Interviewer: Which surface of the target does this binder cover?

Designer: The target is a PadR family transcriptional regulator from Saccharomonospora viridis. The binder, a 64-residue minibinder with two helices, lies across a helical patch bearing tyrosines and charged side chains, and reaches a neighbouring loop. All structures and outcomes here are computed, with each effect judged from a predicted interface and nothing measured in a lab.

Interviewer: The target sequence is: METSQLLKGVLDLAVLAVLRHEDGYGYDVVRRLRKAGLDEVGDASVYGTLRRLYKAGLLTTYVVASEEGPHRKYYSLNELGRARFVESAKTWRGFAATMERLLGEEL

The starting binder is: SDSERREILRRILEILEEIFAILEQMVDEAEENGSGPDSKEIIEILFEMMSIVDQLRDEVRAEL

Computed backbone of the complex, before any changes:
Amino acid sequence: METSQLLKGVLDLAVLAVLRHEDGYGYDVVRRLRKAGLDEVGDASVYGTLRRLYKAGLLTTYVVASEEGPHRKYYSLNELGRARFVESAKTWRGFAATMERLLGEEL
Amino acid sequence: SDSERREILRRILEILEEIFAILEQMVDEAEENGSGPDSKEIIEILFEMMSIVDQLRDEVRAEL
Repeated sequence: METSQLLKGVLDLAVLAVLRHEDGYGYDVVRRLRKAGLDEVGDASVYGTLRRLYKAGLLTTYVVASEEGPHRKYYSLNELGRARFVESAKTWRGFAATMERLLGEEL
Repeated sequence: SDSERREILRRILEILEEIFAILEQMVDEAEENGSGPDSKEIIEILFEMMSIVDQLRDEVRAEL
């Protein structure tokens, strides 16, 4: 089974985790996910996830001015997004512990 | 000249920013007007184009 199929269920959490660490624009998030080892994630999936999280009220956007060129839009977790990250991370850890037991590994 | 080169690159960044905004608007419209399988495919293509535009902006900015 490909890693991408497993990731579909947790991509929201992965994107929240990246933004929890540092704000980013769309492709910056793609790069950070791949650097973390999720190199099979599709660009469209990340942009769609960012849009879905934004429309759910979990992200805000702002524009960063640059002396060298026009502004770029960044995504940031708002208070609701940070709360969703904590809740989802907790759910993931419980699920992971259950899966480790089913697979016969100790935590 | 280097000054002219940098000015051209800044204008390219402005165009890329406008293209990105247009792509965002097209996603908004596709979501509002369509609910069929073609809508989903079009939206995925638009997201791929937004990624390409972001990457182009990175490359042009690195040349400044």

Each design edits the best one so far, which we call the reference. Does E48->N improve or worsen binding?

Designer: Binder E48, on the second helix, rests against target A44 and hydrogen-bonds to its backbone, close to target D43. The edit improves predicted binding. Asparagine keeps the hydrogen bond, and its neutral amide probably relieves repulsion from the negative D43. This design becomes the reference.

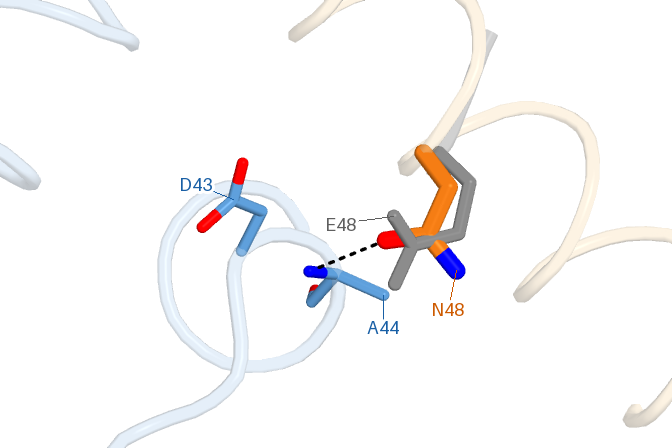
E48->N beside target D43 and A44, with the old side chain gray, the new one orange and target residues blue. The close-ups each come from a single predicted structure, whose polar contacts are dashed; the discussion ignores those that don't recur across predictions.

Interviewer: Up, down, or flat: binding after Q55->K?

Designer: Binder Q55, further along that helix, lies against target Y27. Predicted binding goes down. Lysine still touches Y27, while binder R61 now sits near the like charge of target R72. Extra positive charge may be unwelcome near the target's arginines, so Q55 stays.

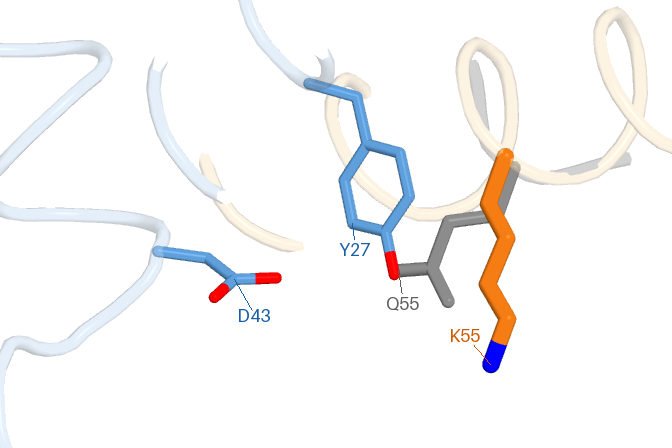
Q55->K with target Y27 and D43.

Interviewer: Do E24->D and S51->F together strengthen binding?

Designer: Binder E24, on the first helix, forms a salt bridge with target K73. Binder S51, on the second, hydrogen-bonds to target D43 and sits against it and target Y47. No, modelled binding gets much weaker. The aspartate bridges to target R51 and K73, and the phenylalanine touches target Y27, V30, D43 and Y47, but the serine's hydrogen bond is gone. A bulky ring may suit that polar spot poorly, though the edits cannot be separated. Neither is kept.

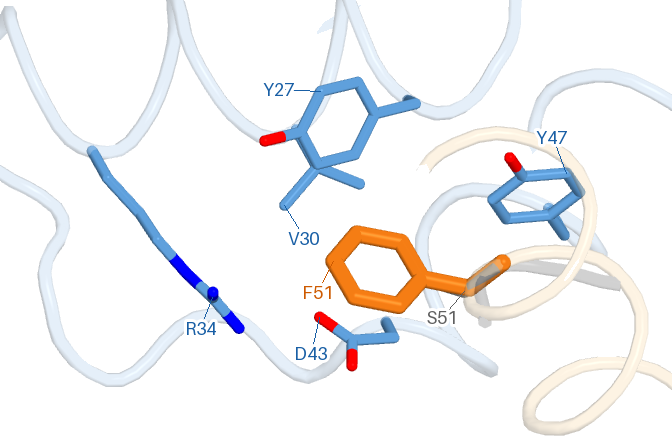
S51->F among target Y27, V30, R34, D43 and Y47.

Interviewer: Can you tell me whether D28->Q helps or hurts?

Designer: Binder D28, on the first helix, makes a salt bridge with target R51. The edit hurts predicted binding badly. The binder can no longer be placed reliably, so there are no new contacts to describe. Glutamine lacks the negative charge, which suggests that pairing with R51 helps anchor the binder. D28 remains.

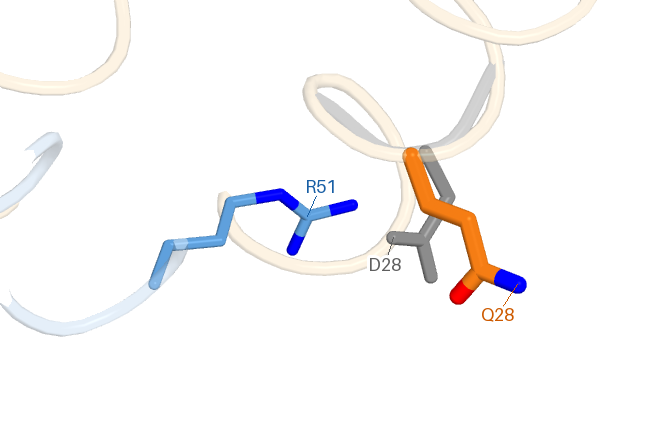
D28->Q near target R51, with the variant laid onto the reference's pose.

Interviewer: After E17->S, is binding up, down, or flat?

Designer: Binder E17, on the first helix, leans on P70 in the target's loop. Binding is predicted to go up. Serine still touches P70, binder R6 picks up a salt bridge with target E68, and binder R57 loses its hydrogen bond to the backbone of target H71. A small, neutral side chain may fit more easily beside the proline, though the contacts give no clear cause. The reference now carries N48 and S17.

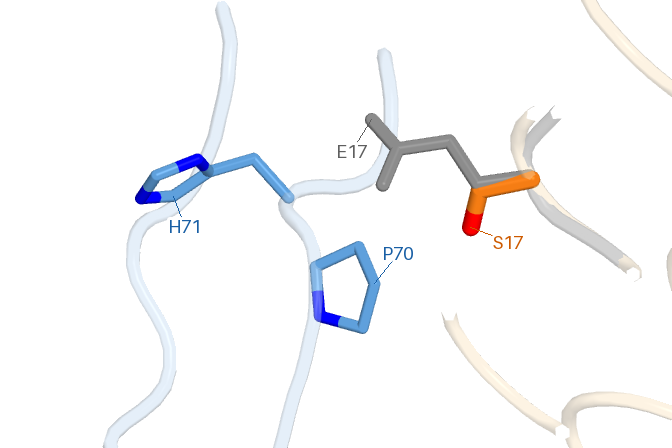
E17->S beside target P70 and H71.

Interviewer: Does R57->F strengthen binding?

Designer: Binder R57, on the second helix, lies against target R72, positive charge beside positive charge. No, computed binding gets far weaker, and the prediction settles on no trustworthy arrangement of the complex. Removing a like charge sounds helpful, but it is not sufficient in this sequence, and without a pose the reason is unclear. The reference is unchanged.

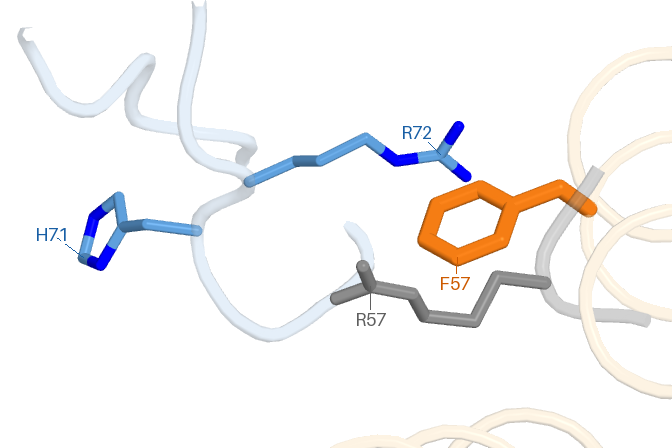
R57->F near target H71 and R72, with the variant superimposed on the reference's pose.

Interviewer: Does combining F20->Y with R57->F improve or worsen binding?

Designer: Binder F20, on the first helix, touches target Y47, and binder R57 again starts against target R72. The pair improves predicted binding. Y20 keeps the contact with Y47, and F57 rests on R72. Binder R10 loses its salt bridge with target E68, and binder D54 its contact with target Y25.

An aromatic ring can lie against arginine without repulsion, yet the same phenylalanine fares badly alone. Its effect apparently depends on Y20, for reasons the contacts don't reveal, and no design shows Y20 by itself. Both edits enter the reference.

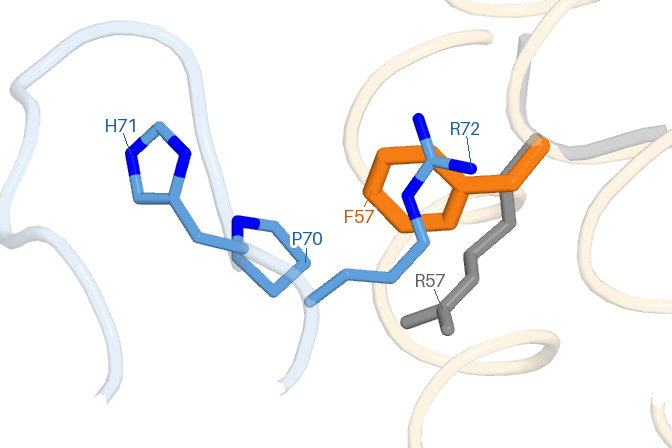
R57->F with target P70, H71 and R72.

Interviewer: Up, down, or flat for R6->K?

Designer: In the current reference, binder R6, early in the first helix, has no lasting contact with the target. The prediction is flat. Lysine finds no steady partner either, although binder R10 regains its salt bridge with target E68. Exchanging positive side chains at the margin probably matters little, and R6 stays.

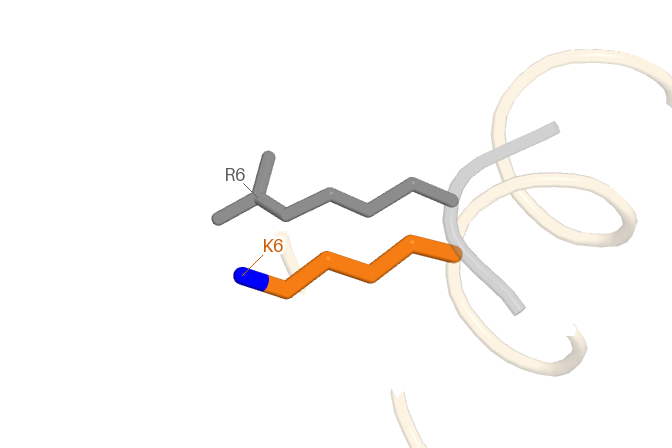
R6->K, with no target residue close enough to be drawn.

Interviewer: Does R10->Y make binding stronger?

Designer: Binder R10, one turn along, only grazes target E67, E68 and P70. No, predicted binding stays about the same. Tyrosine hydrogen-bonds to target E68 and lies against E68 and G69. Contacts on this stretch of loop may simply be worth little, and the edit is not kept.

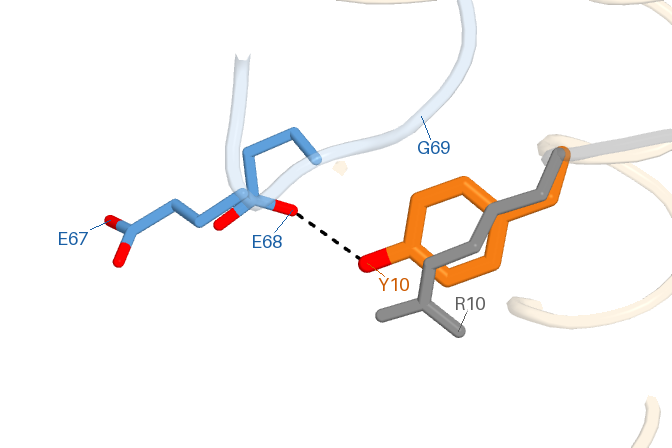
R10->Y beside target E67, E68 and G69.

Interviewer: Is binding better or worse with A21->D?

Designer: Binder A21, on the first helix, has no consistent target partner. Neither; the edit looks neutral in the prediction. Aspartate has no partner either, so its charge is presumably too far away to count. The reference keeps alanine.

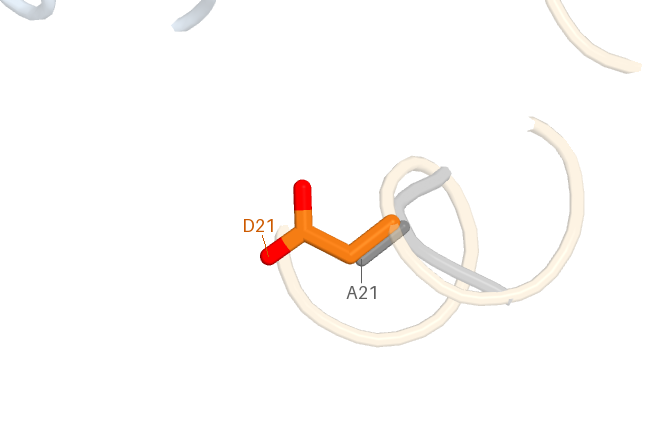
A21->D, with no target residue near enough to appear.

Interviewer: Does binding go up, go down, or stay flat with R10->G and E44->Y?

Designer: Binder R10 skims the target's loop, and binder E44, on the second helix, just brushes target A44. Modelled binding stays flat. Glycine hardly reaches target E68, tyrosine settles against A44, and binder L64 gains contact with E68. Both edited positions seem peripheral, although opposing effects could be cancelling. Neither edit carries forward.

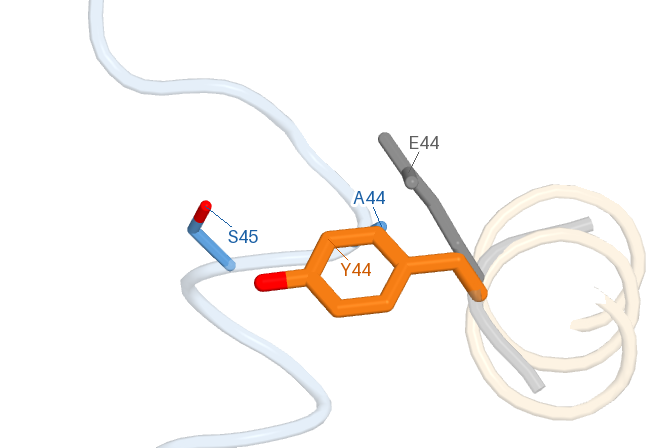
E44->Y next to target A44 and S45.

Interviewer: Does E14->T strengthen binding?

Designer: Binder E14, on the first helix, rests on target P70. No, binding is expected to stay much the same. The shorter threonine only just reaches P70, while binder R10 comes against target E68. Since binder L13 and S17 also cover the proline, that contact may be dispensable. E14 is retained.

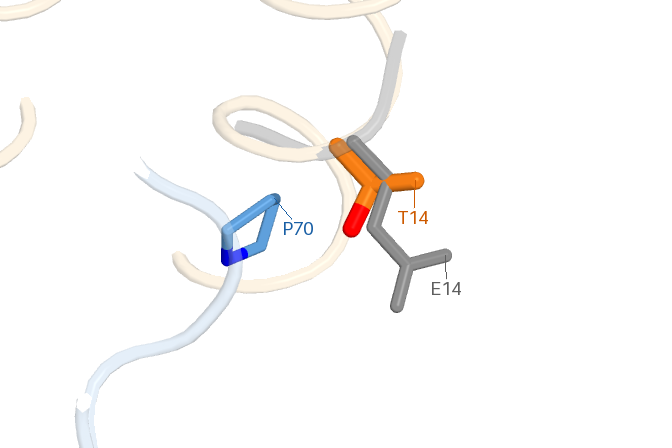
E14->T beside target P70.

Interviewer: Can you tell me whether F47->Y with N48->A improves or worsens binding?

Designer: Binder F47, on the second helix, nestles against target A44, Y47, G48 and R51, and binder N48 hydrogen-bonds to the backbone of A44. The pair worsens predicted binding. The new tyrosine touches the same residues as the phenylalanine, but alanine loses the hydrogen bond and scarcely meets A44. That loss, the cost of accommodating a hydroxyl, or both could be responsible. The reference stands.

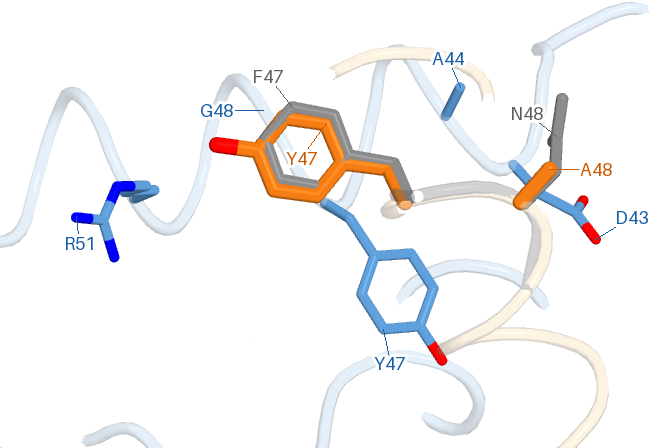
Binder F47->Y and N48->A with target D43, A44, Y47, G48 and R51.

Interviewer: Up, down, or flat: F47->E together with F57->M?

Designer: Binder F47 covers that same helical patch, and binder F57 lies on target R72. Down, in the prediction. Glutamate touches target A44 and Y47, hydrogen-bonds to the backbone of target G48 and forms a salt bridge with target R51. Methionine still contacts R72. The new polar contacts may not repay the loss of flat aromatic surfaces, but neither edit can be blamed alone. Both phenylalanines stay.

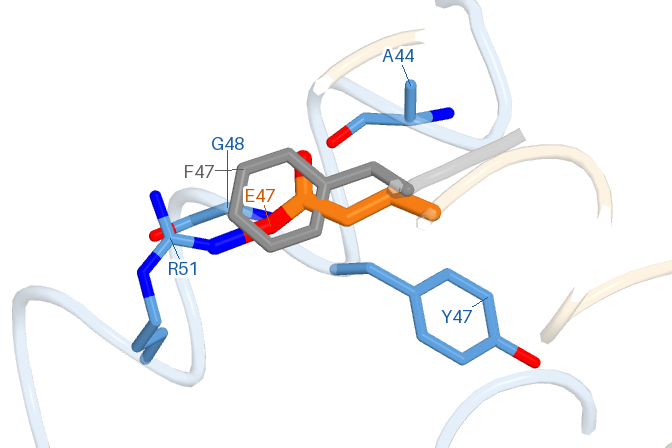
Binder F47->E among target A44, Y47, G48 and R51.

Interviewer: Is binding any stronger with R61->S?

Designer: Binder R61, late in the second helix, forms a salt bridge with target E68 and hydrogen-bonds to target H71 and the backbone of target P70. No, computed binding is about the same. Serine holds none of those contacts, while binder F57 gains one with P70. That may compensate, or exposed polar contacts may offer little over contact with water. R61 remains in the reference.

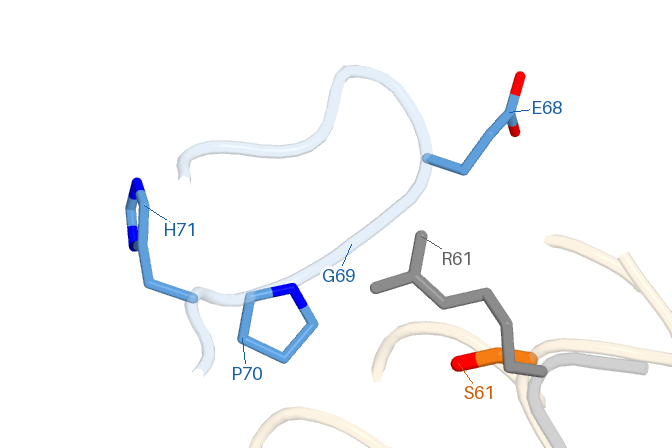
R61->S near target E68, G69, P70 and H71.

Interviewer: Does E44->K improve binding or worsen it?

Designer: Binder E44 makes only glancing contact with target A44. Neither; predicted binding is essentially unchanged. Lysine touches A44 just as lightly, and binder D54 regains contact with target Y25. Tolerance of a reversed charge suggests this side chain mostly faces solvent. The edit is left out.

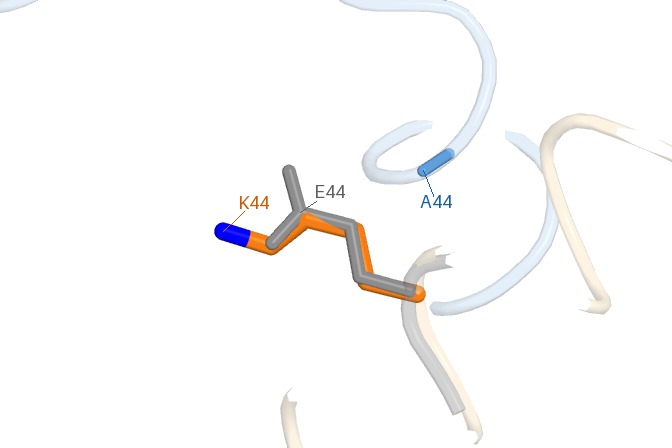
E44->K beside target A44.

Interviewer: And binding after D54->M: up, down, or flat?

Designer: Binder D54, in the middle of the second helix, sits against target Y27 and hydrogen-bonds to its backbone and to target Y47. Its own backbone bonds to target R72. Predicted binding goes sharply down. Methionine touches target Y25 and Y27 but makes none of those hydrogen bonds, and binder E14 loses contact with target P70. The short carboxylate probably ties this part of the site together in a way that greasy contact cannot. D54 is kept.

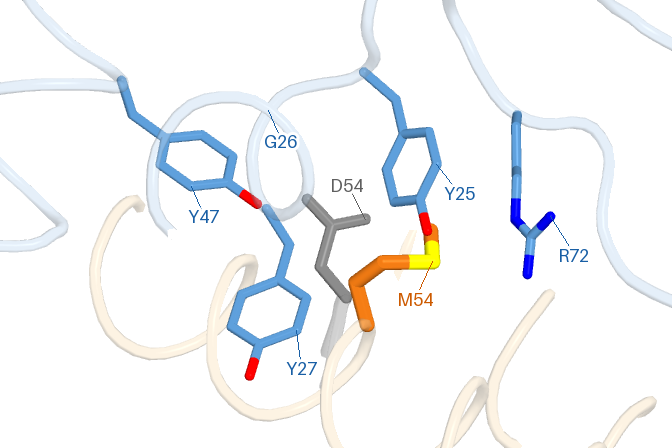
D54->M among target Y25, G26, Y27, Y47 and R72.

Interviewer: Which design comes out best overall?

Designer: The one carrying E17->S, F20->Y, E48->N and R57->F. Its predicted binding is far better than the starting binder's, and its interface is modelled with confidence. Its sequence is: SDSERREILRRILEILSEIYAILEQMVDEAEENGSGPDSKEIIEILFNMMSIVDQLFDEVRAEL

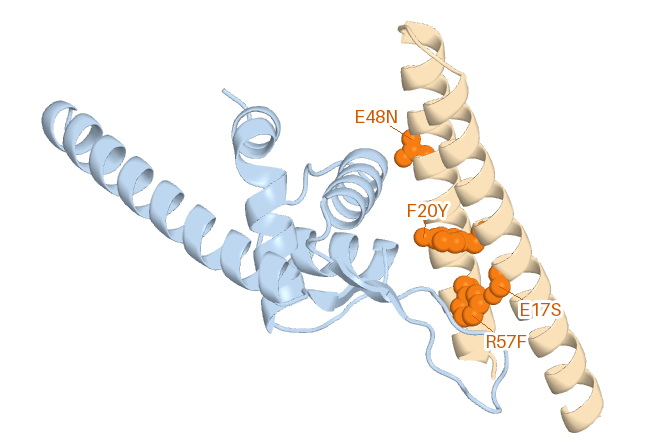
The whole final complex, with the target pale blue, the binder pale orange and the side chains that differ from the start as orange spheres.

Interviewer: So what does this target want from a binder?

Designer: The predictions favor acidic side chains at particular spots: binder D28 against target R51, and binder D54 hydrogen-bonding with target Y27 and Y47. Binder E24, E31 and D58 also pair with the target's positive residues, though no design isolates their value. Near target D43, neutral N48 is preferred to glutamate, and beside target Y27, Q55 is preferred to lysine. Small S17 suits target P70.

They also favor binder Y20 and F57 as a pair, against target Y47 and R72 respectively. Keeping binder F47 and a small polar S51 looks prudent, although that evidence comes from combined edits. Binder positions 6, 10, 14, 21, 44 and 61 tolerate the substitutions tried, with no predicted gain. The things to avoid are removing the acid at 28 or 54, introducing F57 without Y20, and trading central hydrogen bonds for bulk.